User: The target is a resolvase/invertase-type recombinase catalytic domain-containing protein.

Target sequence: MTDILGYARVSTQQQDLDSQRHRLTKAGAIRIFEDVISGKIFDRPGLEELIAYARPNDLLCVVRLDRLGRSLKELLETVEYLKECKIGLMSLEEKIDTSSAAGELVFHAYRQHSCEKVL

Starting antibody Fv, numbered sequentially along each chain: VH: QVQLVQSGAEVKKPGASVKVSCKASGYEYDRAPMHWVRQAPGQGLEWMGTIGHFLGIANYAQKFQGRVSMTRDTSTSTVYMELSSLRYEDTAVYYCARNDPRLSKLEAVEPPFFFQYWGQGTLVTVSS VL: QSVLTQPASVSGSPGQSITISCTGTSSNVGKGDGVSWYQQHPGKAPKLMIYEVSNRLSGVSSRFSGSKSGNTASLTISGLQAEDEADYYCFSSVNGRSGVFGGGTKLTVL

The two are predicted to dock like this:
């Protein structure tokens, strides 16, 4: 059974978090894990708990890939770890879904290239 | 069954450091964060900090900032807590603790933050 | 550095009910559902009884219940028994990132 697990992240404000919650729920997330990251705080307990909760073949869903990292390096490290745990990746705005071969191709492209910081 | 097994009791002098280990078994929870809680003799419980398994980033209680360091070794399922510049008031039993991440309600939006499984405790005595 | 406020002690007779209060602020107890309760007998590690305000851990007697209103959480123990004599601590998370214990309550069963 594949579950969609939503991940939401904002730097400061509740209204953006509510928007992410709504979109993730509409995308089929059965549970949403959240982080509010401000200033000097770099831990992400919400993401840590999502990864601890997930089973093989579950999908991590974000509204944008930049929710997974502040840099390309951080994003790619997160994605590699998800792959090791057999957790798929879904991104609403970039339209990525690694449960398909097309989505895996896009994921491979991110690993092979230094993409622009639009991630 | 989830088990948390801690290293043995230690006696240290003021100004020294102590490093306590906590080894976890029961791999459904191998990726969950680890918490550290201490209790001085005759006193209450005190949360010291939490280290995430995936990122290895710790968040410390303000009281211990600058003196505590938490690390993990994912290959051995072991977490370490090091407390430096020891004082007499650091004499306490130190516990590691962890949760089953699936215990929390499906509608919960915050990470679970409670202490379901506890290690047996490690007595650290600071004396001259 | 907040400490949640609990009464230092409470007492009750066998068969009675008691309630232990845990008062914090709008940033901890009053925010979200991150309250948990622990029982500790002398010489033992604490034992989780109630998590996320009112959820009883499997294997914990139905005589234990939790609730909260505003900035105050409550642990109620009905049908008091001798083995309930212990120290009780509340804990409240702060945004799932940190948290604080209460000062503890010694329960005496008369």
């Amino acid at each position: 059974m594949t579950d969609i697990l939503g991940y939401a992240r904002v730097s400061t404000q509740q209204q953006d978090l509510d928007s992410q919650r709504h979109r993730l729920t509409k995308a089929g997330a059965i549970r949403i894990f959240e982080d509010v990251i401000s200033g000097k705080i770099f831990d992400r307990p919400g993401l840590e708990e999502l990864i601890a909760y997930a089973r093989p073949n579950d999908l991590l869903c974000v509204v944008r890939l930049d929710r997974l990292g502040r840099s390309l390096k951080e994003l790619l490290e997160t994605v590699e770890y998800l792959k090791e745990c057999k957790i798929g990746l879904m991104s609403l705005e970039e339209k990525i879904d690694t449960s398909s071969a097309a989505g895996e191709l896009v994921f491979h492209a991110y690993r092979q290239h230094s993409c622009e910081k639009v991630l | 069954q989830v088990q948390l097994v801690q290293s043995g009791a230690e006696v240290k002098k003021p100004g020294a450091s102590v490093k306590v280990s906590c080894k976890a078994s029961g791999y459904e929870y191998d990726r969950a964060p680890m918490h550290w809680v201490r209790q001085a003799p005759g006193q209450g419980l005190e949360w010291m900090g939490t280290i995430g398994h995936f990122l290895g980033i710790a968040n410390y209680a303000q009281k211990f900032q600058g003196r505590v360091s938490m690390t993990r070794d994912t290959s051995t399922s072991t977490v370490y807590m090091e407390l430096s510049s020891l004082r007499y008031e650091d004499t306490a039993v130190y516990y590691c603790a962890r949760n089953d991440p699936r215990l929390s309600k499906l509608e919960a939006v915050e990470p679970p933050f409670f202490f379901q499984y506890w290690g047996q405790g490690t007595l650290v005595t600071v004396s001259s | 550095q907040s400490v949640l406020t609990q009464p230092a002690s409470v007492s009750g007779s066998p068969g009675q009910s008691i309630t232990i209060s845990c008062t914090g602020t709008s940033s901890n107890v009053g925010k979200g559902d991150g309250v948990s309760w622990y029982q500790q007998h002398p010489g033992k590690a604490p034992k989780l009884m109630i998590y996320e305000v009112s959820n009883r851990l499997s294997g914990v007697s139905s005589r234990f219940s939790g609730s909260k209103s505003g900035n105050t959480a409550s642990l109620t123990i009905s049908g008091l028994q001798a083995e309930d004599e212990a120290d009780y601590y509340c804990f409240s998370s702060v945004n799932g990132r940190s948290g604080v214990f209460g000062g503890g309550t010694k329960l005496t069963v008369l």

Expert: All structures and binding outcomes here are computed predictions, not experimental measurements.

User: Heavy-chain Arg31 hydrogen-bonds to the backbone of target Ile51 and Ala54, Pro101 rests on target Ala52 and Tyr53, and Ala108's backbone bonds to target Arg31. Does R31V+P101K+A108M compromise predicted recognition?

Expert: Yes, severely, and no reliable pose emerges. Valine cannot make arginine's side-chain hydrogen bonds, which may contribute, but the mutations are not tested separately.

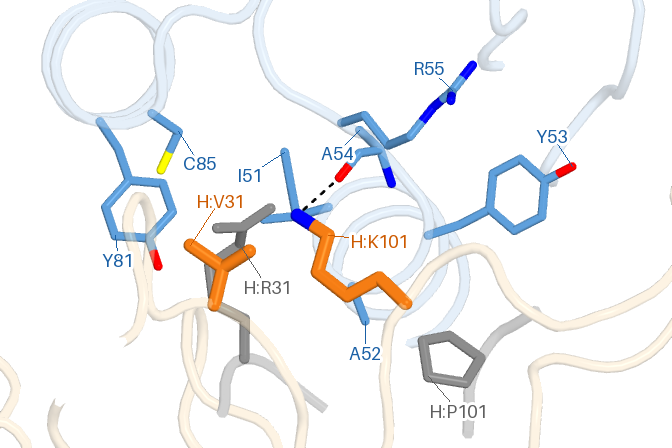
Heavy-chain R31V and P101K near target Ile51, Ala52 and Tyr53, with old side chains gray, new ones orange and target residues blue. In every panel, a dashed line is a polar contact in that particular model; only those that persist from model to model count as bonds in the text.

User: In the third heavy-chain loop, Ser104 grazes target Arg31, Ala108 bonds to it, and Glu107 has no steady contact. Claim: S104R+E107L+A108I is a better predicted binder than the starting design. Agree or disagree?

Expert: Agree, it is predicted to bind better and becomes the incumbent. Leu107 packs against target Ile30, Arg31 and Ile32, and Ile108 against target Arg21 and Ile32, while Arg104 makes little contact. Heavy-chain Leu107 and Val109 both form backbone hydrogen bonds with target Ile32. Together, the mutations probably help the loop pair with this exposed strand and cover its nonpolar surface.

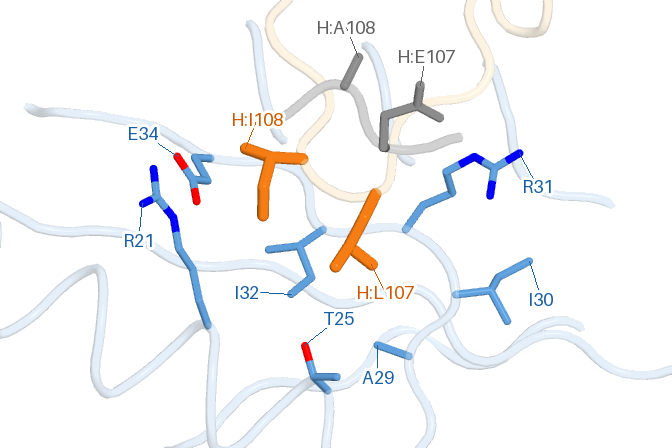
Heavy-chain E107L and A108I beside target Arg21, Ile30, Arg31 and Ile32.

User: Heavy-chain Leu107 and Val109 hold that strand, while Arg102 bonds to target Tyr53's backbone and lies against target Arg55. Does R102K+L107E+V109D give the target a stronger predicted partner?

Expert: No, a much weaker one is predicted. Lys102 keeps the Tyr53 bond, but neither Glu107 nor Asp109 holds a steady contact. Carboxylates are costly to bury, which may explain the lost strand pairing.

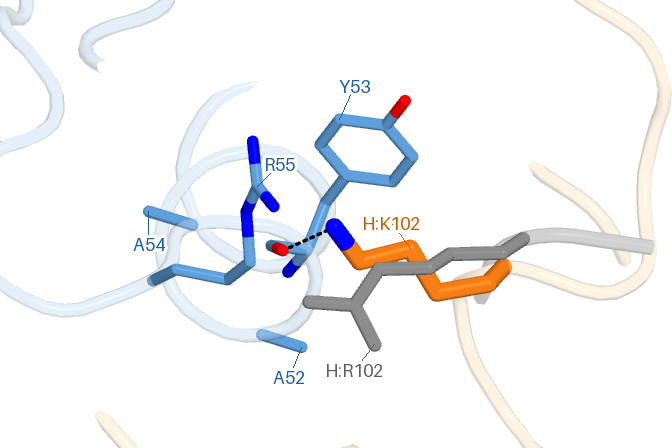
Heavy-chain R102K beside target Tyr53, Ala54 and Arg55.

User: Heavy-chain Phe54 nestles among target Leu47, Glu48, Ile51, Thr78 and Tyr81, Arg102 grips target Tyr53, and Tyr29 has no stable contact. Determine whether Y29F+F54V+R102L retains, exceeds or falls short of the incumbent's predicted binding.

Expert: It falls far short, with no dependable modelled pose. Valine may underfill the space between the target's helices, and leucine lacks arginine's hydrogen-bonding group, but neither can be singled out.

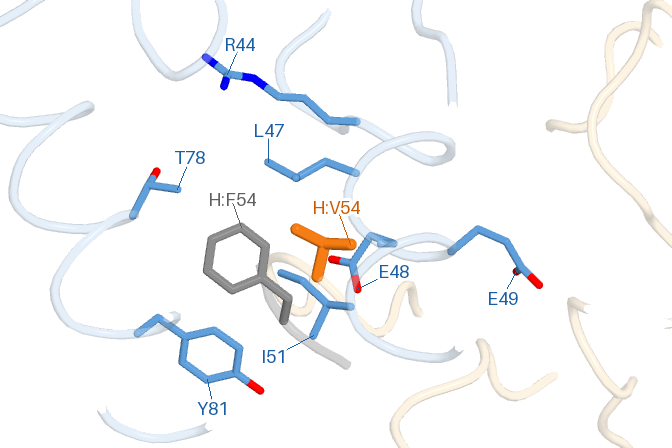
Heavy-chain F54V, overlaid on the earlier pose, near target Leu47, Ile51 and Tyr81.

User: Heavy-chain Gly52 brushes target Glu48, Phe54 sits between the helices, and Leu107 lies along the strand. Does G52Q+F54N+L107F weaken or strengthen the predicted grip?

Expert: It greatly weakens the predicted grip, leaving the pose uncertain. Polar asparagine plausibly suits that largely nonpolar site poorly, although the larger residues at 52 and 107 could also crowd the interface.

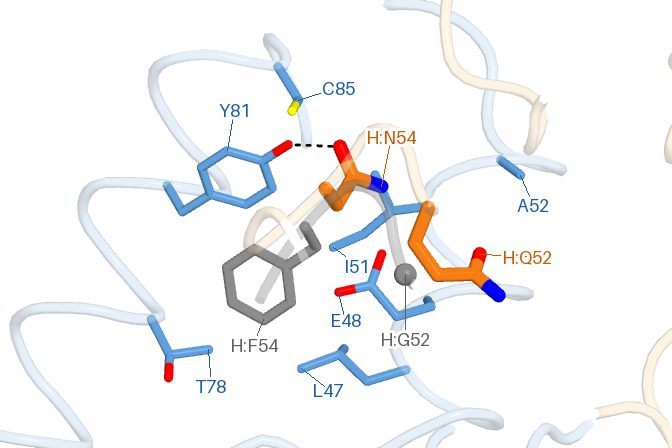
Heavy-chain F54N and G52Q near target Glu48, Ile51 and Tyr81.

User: Heavy-chain Leu55 touches target Asp43 and Arg44, and its backbone bonds to target Glu48. Does L55Y compromise predicted recognition?

Expert: Yes, predicted recognition suffers. Tyr55 keeps the Glu48 bond, touches target Phe42 and hydrogen-bonds to target Arg44. However, heavy-chain Phe54 loses target Leu47, and light-chain Arg97 stops packing against target Asp43. The rigid ring may disturb its neighbors.

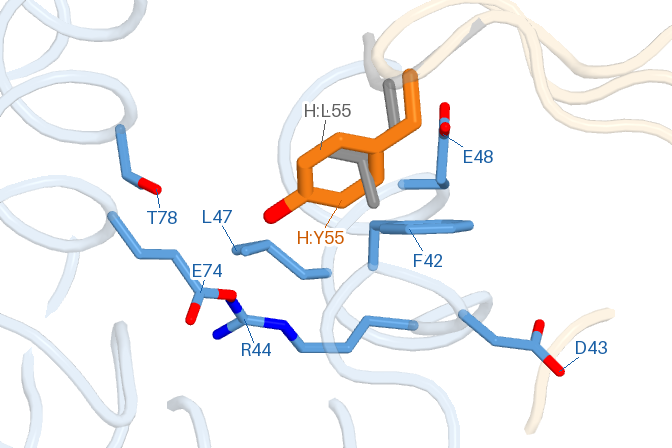
Heavy-chain L55Y beside target Phe42, Asp43, Arg44 and Glu48.

User: Heavy-chain Arg31 bonds to the target backbone at Ile51 and Ala54 and touches target Cys85. Claim: R31Y is a better predicted binder than the incumbent. Agree or disagree?

Expert: Disagree; it is predicted to bind worse. Tyr31 only skims the surface, and heavy-chain His53 loses its bond to target Tyr81. Arginine can donate hydrogen bonds to several carbonyls at this helix end, a role tyrosine apparently cannot fill.

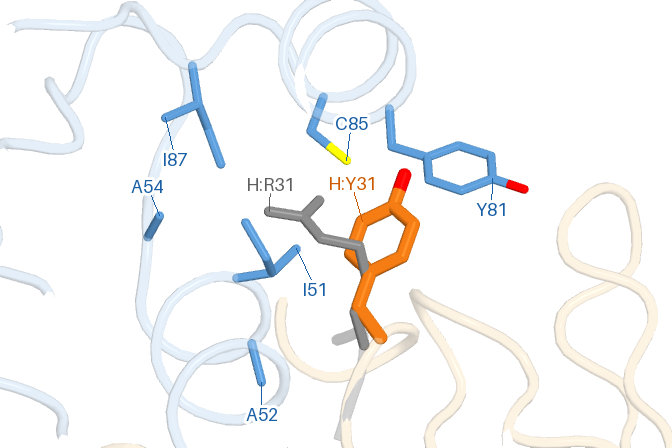
Heavy-chain R31Y near target Ile51, Ala54 and Cys85.

User: Back at heavy-chain Leu55, against target Asp43 and Arg44, could you check whether L55W makes a stronger predicted partner?

Expert: No, it is expected to be far weaker. Trp55 packs on target Leu47 and Glu48 instead, while heavy-chain Phe54 loses target Leu47 and Thr78, and His53 loses its bond to target Tyr81. The larger ring seems to intrude on Phe54's site.

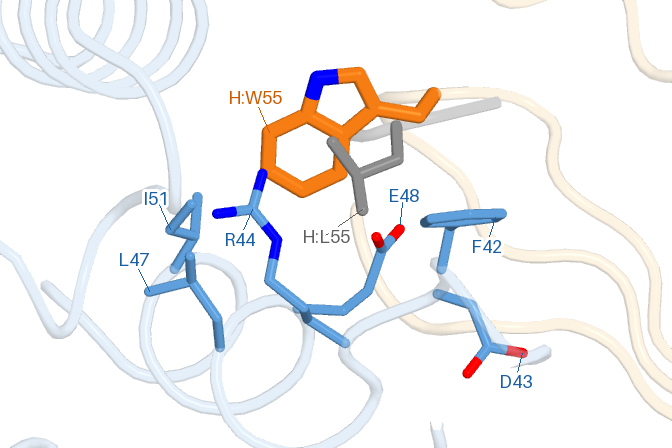
Heavy-chain L55W near target Arg44, Leu47 and Glu48.

User: Heavy-chain Pro112 rests against target Glu49. Determine whether P112E retains, exceeds or falls short of the incumbent's predicted binding.

Expert: It exceeds it in the predictions and becomes the incumbent. Glu112 itself hardly meets Glu49, but heavy-chain Arg104 now forms a salt bridge with that residue and a backbone bond to target Arg31. The benefit looks indirect: removing proline may let the loop settle differently.

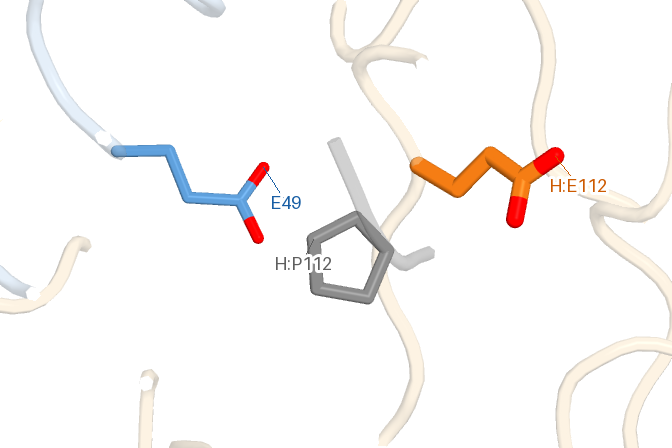
Heavy-chain P112E near target Glu49.

User: Heavy-chain Pro101 covers target Ala52 and Tyr53, Arg102 bonds to the target backbone at Tyr53 and Ala54, and Arg104 pairs with target Glu49. Does P101F+R102S+R104S weaken or strengthen the predicted grip?

Expert: It weakens the predicted grip sharply, and the pose shifts. Phe101 touches target Glu49 and Ala52, Ser102 has no lasting contact, and Ser104 keeps only the backbone bond. Serine probably lacks the reach and charge these sites favor, though Phe101 may also contribute.

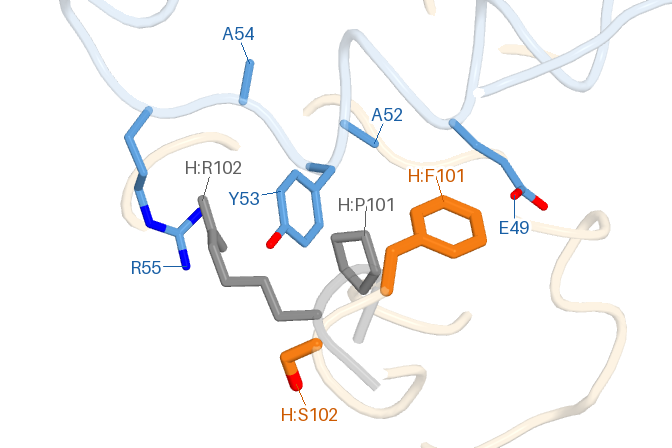
Heavy-chain P101F and R102S near target Glu49, Ala52 and Tyr53.

User: Heavy-chain Arg102 holds target Tyr53 and Ala54, Leu106 grazes target Arg31, and Val109 pairs with target Ile32 while touching Phe33. Does R102T+L106I+V109I compromise predicted recognition?

Expert: Yes, heavily; the model finds no convincing pose. Threonine is probably too short to replace arginine's bonds, but the isoleucines cannot be cleared of blame.

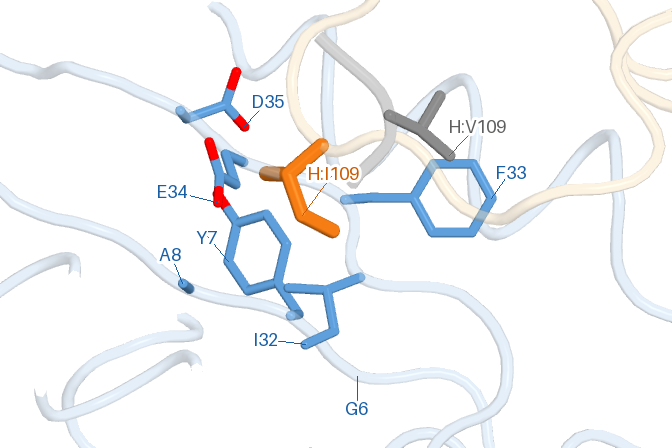
Heavy-chain V109I, overlaid on the earlier pose, beside target Ile32, Phe33 and Glu34.

User: Heavy-chain Phe54 contacts target Glu48, Ile51, Thr78 and Tyr81, Pro101 covers target Ala52 and Tyr53, and Lys105's backbone bonds to target Arg31. Claim: F54L+P101Y+K105Y is a better predicted binder. Agree or disagree?

Expert: Disagree; it is predicted to bind far worse, without a trustworthy pose. Leucine may not replace the flat ring at 54, or tyrosine may be too bulky at 101. The cause remains unresolved.

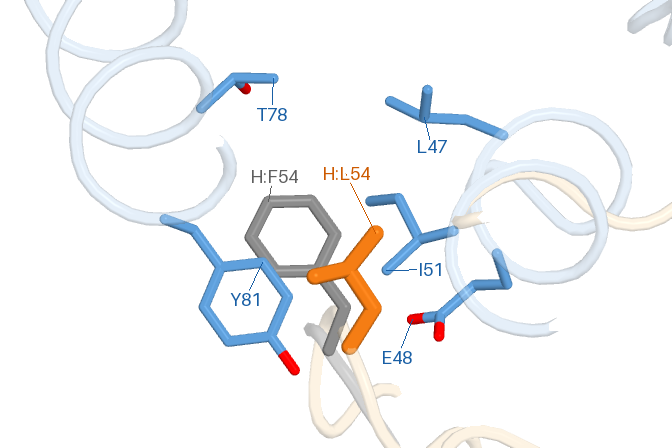
Heavy-chain F54L, overlaid on the earlier pose, near target Ile51, Thr78 and Tyr81.

User: Heavy-chain Leu55 still lies against target Asp43 and Arg44. Does L55R give the target a stronger predicted partner?

Expert: No, a roughly equivalent one is predicted, so leucine stays. The new arginine trades those contacts for packing on target Phe42 and a salt bridge with target Glu77. A flexible chain seems to fit where aromatic rings disturb the neighbors.

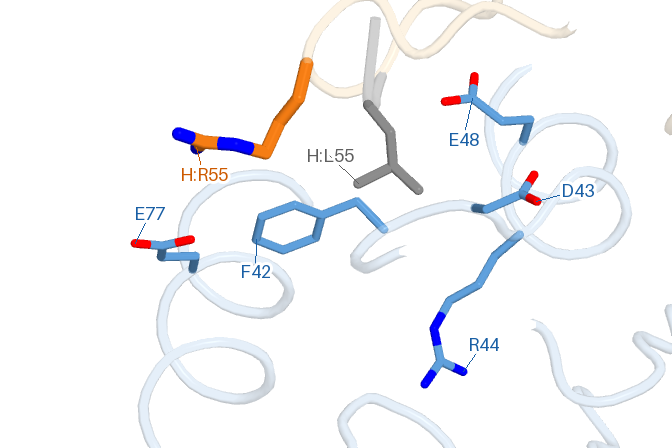
Heavy-chain L55R near target Phe42, Arg44 and Glu77.

User: Heavy-chain Pro111 touches target Pro45. Determine whether P111K retains, exceeds or falls short of the incumbent's predicted binding.

Expert: It retains about the same predicted binding and is not carried forward. Lys111 only brushes target Glu34 and Val36, suggesting that the proline contact is dispensable.

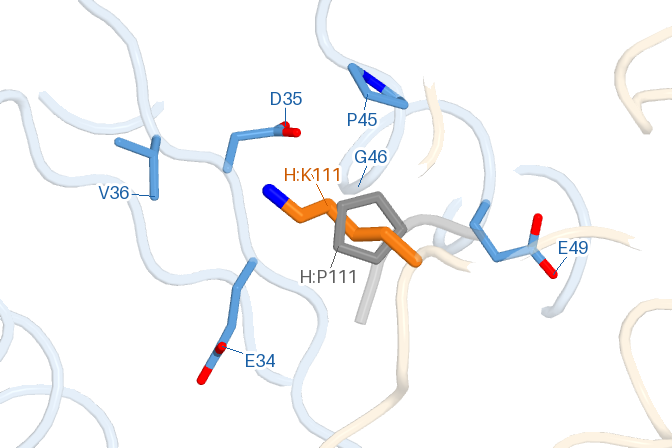
Heavy-chain P111K near target Glu34, Val36 and Pro45.

User: Heavy-chain Lys105 bonds through its backbone to target Arg31. Does K105H weaken or strengthen the predicted grip?

Expert: Neither; the predicted grip is essentially unchanged, and lysine stays. His105 makes the same backbone bond, so the side chain probably matters little.

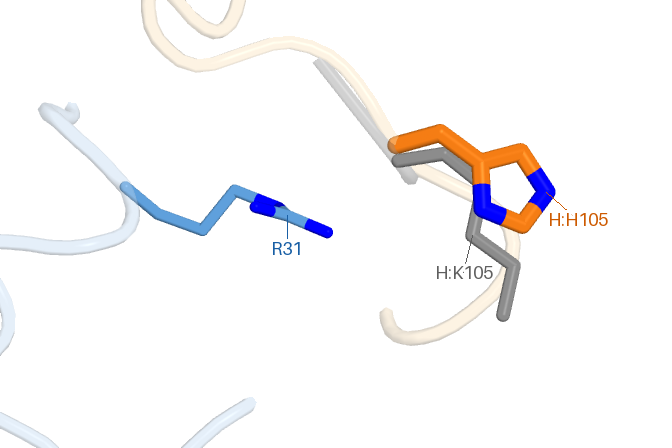
Heavy-chain K105H beside target Arg31.

User: Which design is best overall, and what does this target want?

Expert: The best carries heavy-chain S104R+E107L+A108I+P112E. It is predicted to bind far better than the start, with a confidently modelled interface.

Final sequence: VH: QVQLVQSGAEVKKPGASVKVSCKASGYEYDRAPMHWVRQAPGQGLEWMGTIGHFLGIANYAQKFQGRVSMTRDTSTSTVYMELSSLRYEDTAVYYCARNDPRLRKLLIVEPEFFFQYWGQGTLVTVSS VL: QSVLTQPASVSGSPGQSITISCTGTSSNVGKGDGVSWYQQHPGKAPKLMIYEVSNRLSGVSSRFSGSKSGNTASLTISGLQAEDEADYYCFSSVNGRSGVFGGGTKLTVL

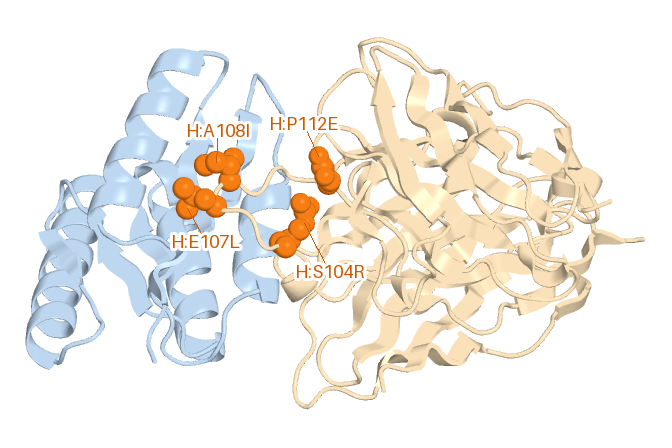
The final complex, with the target pale blue, the binder pale orange and side chains that differ from the start as orange spheres.

The predictions favor nonpolar side chains at heavy-chain 107 to 109, with backbone pairing to target Ile32. They favor arginine at heavy-chain 31 for the helix-end carbonyls and at 104 for target Glu49, helped by glutamate replacing proline at 112. Heavy-chain Phe54 between the helices, and Pro101 and Arg102 beside target Tyr53, appear worth keeping, although they change only alongside other mutations. Light-chain Arg97 adds an untested salt bridge with target Asp43.

Heavy-chain 55 accepts leucine or arginine, 105 tolerates histidine, and 111 tolerates lysine. The predictions argue against aromatic rings at heavy-chain 55, tyrosine at 31 and, less conclusively, acidic residues at 107 and 109.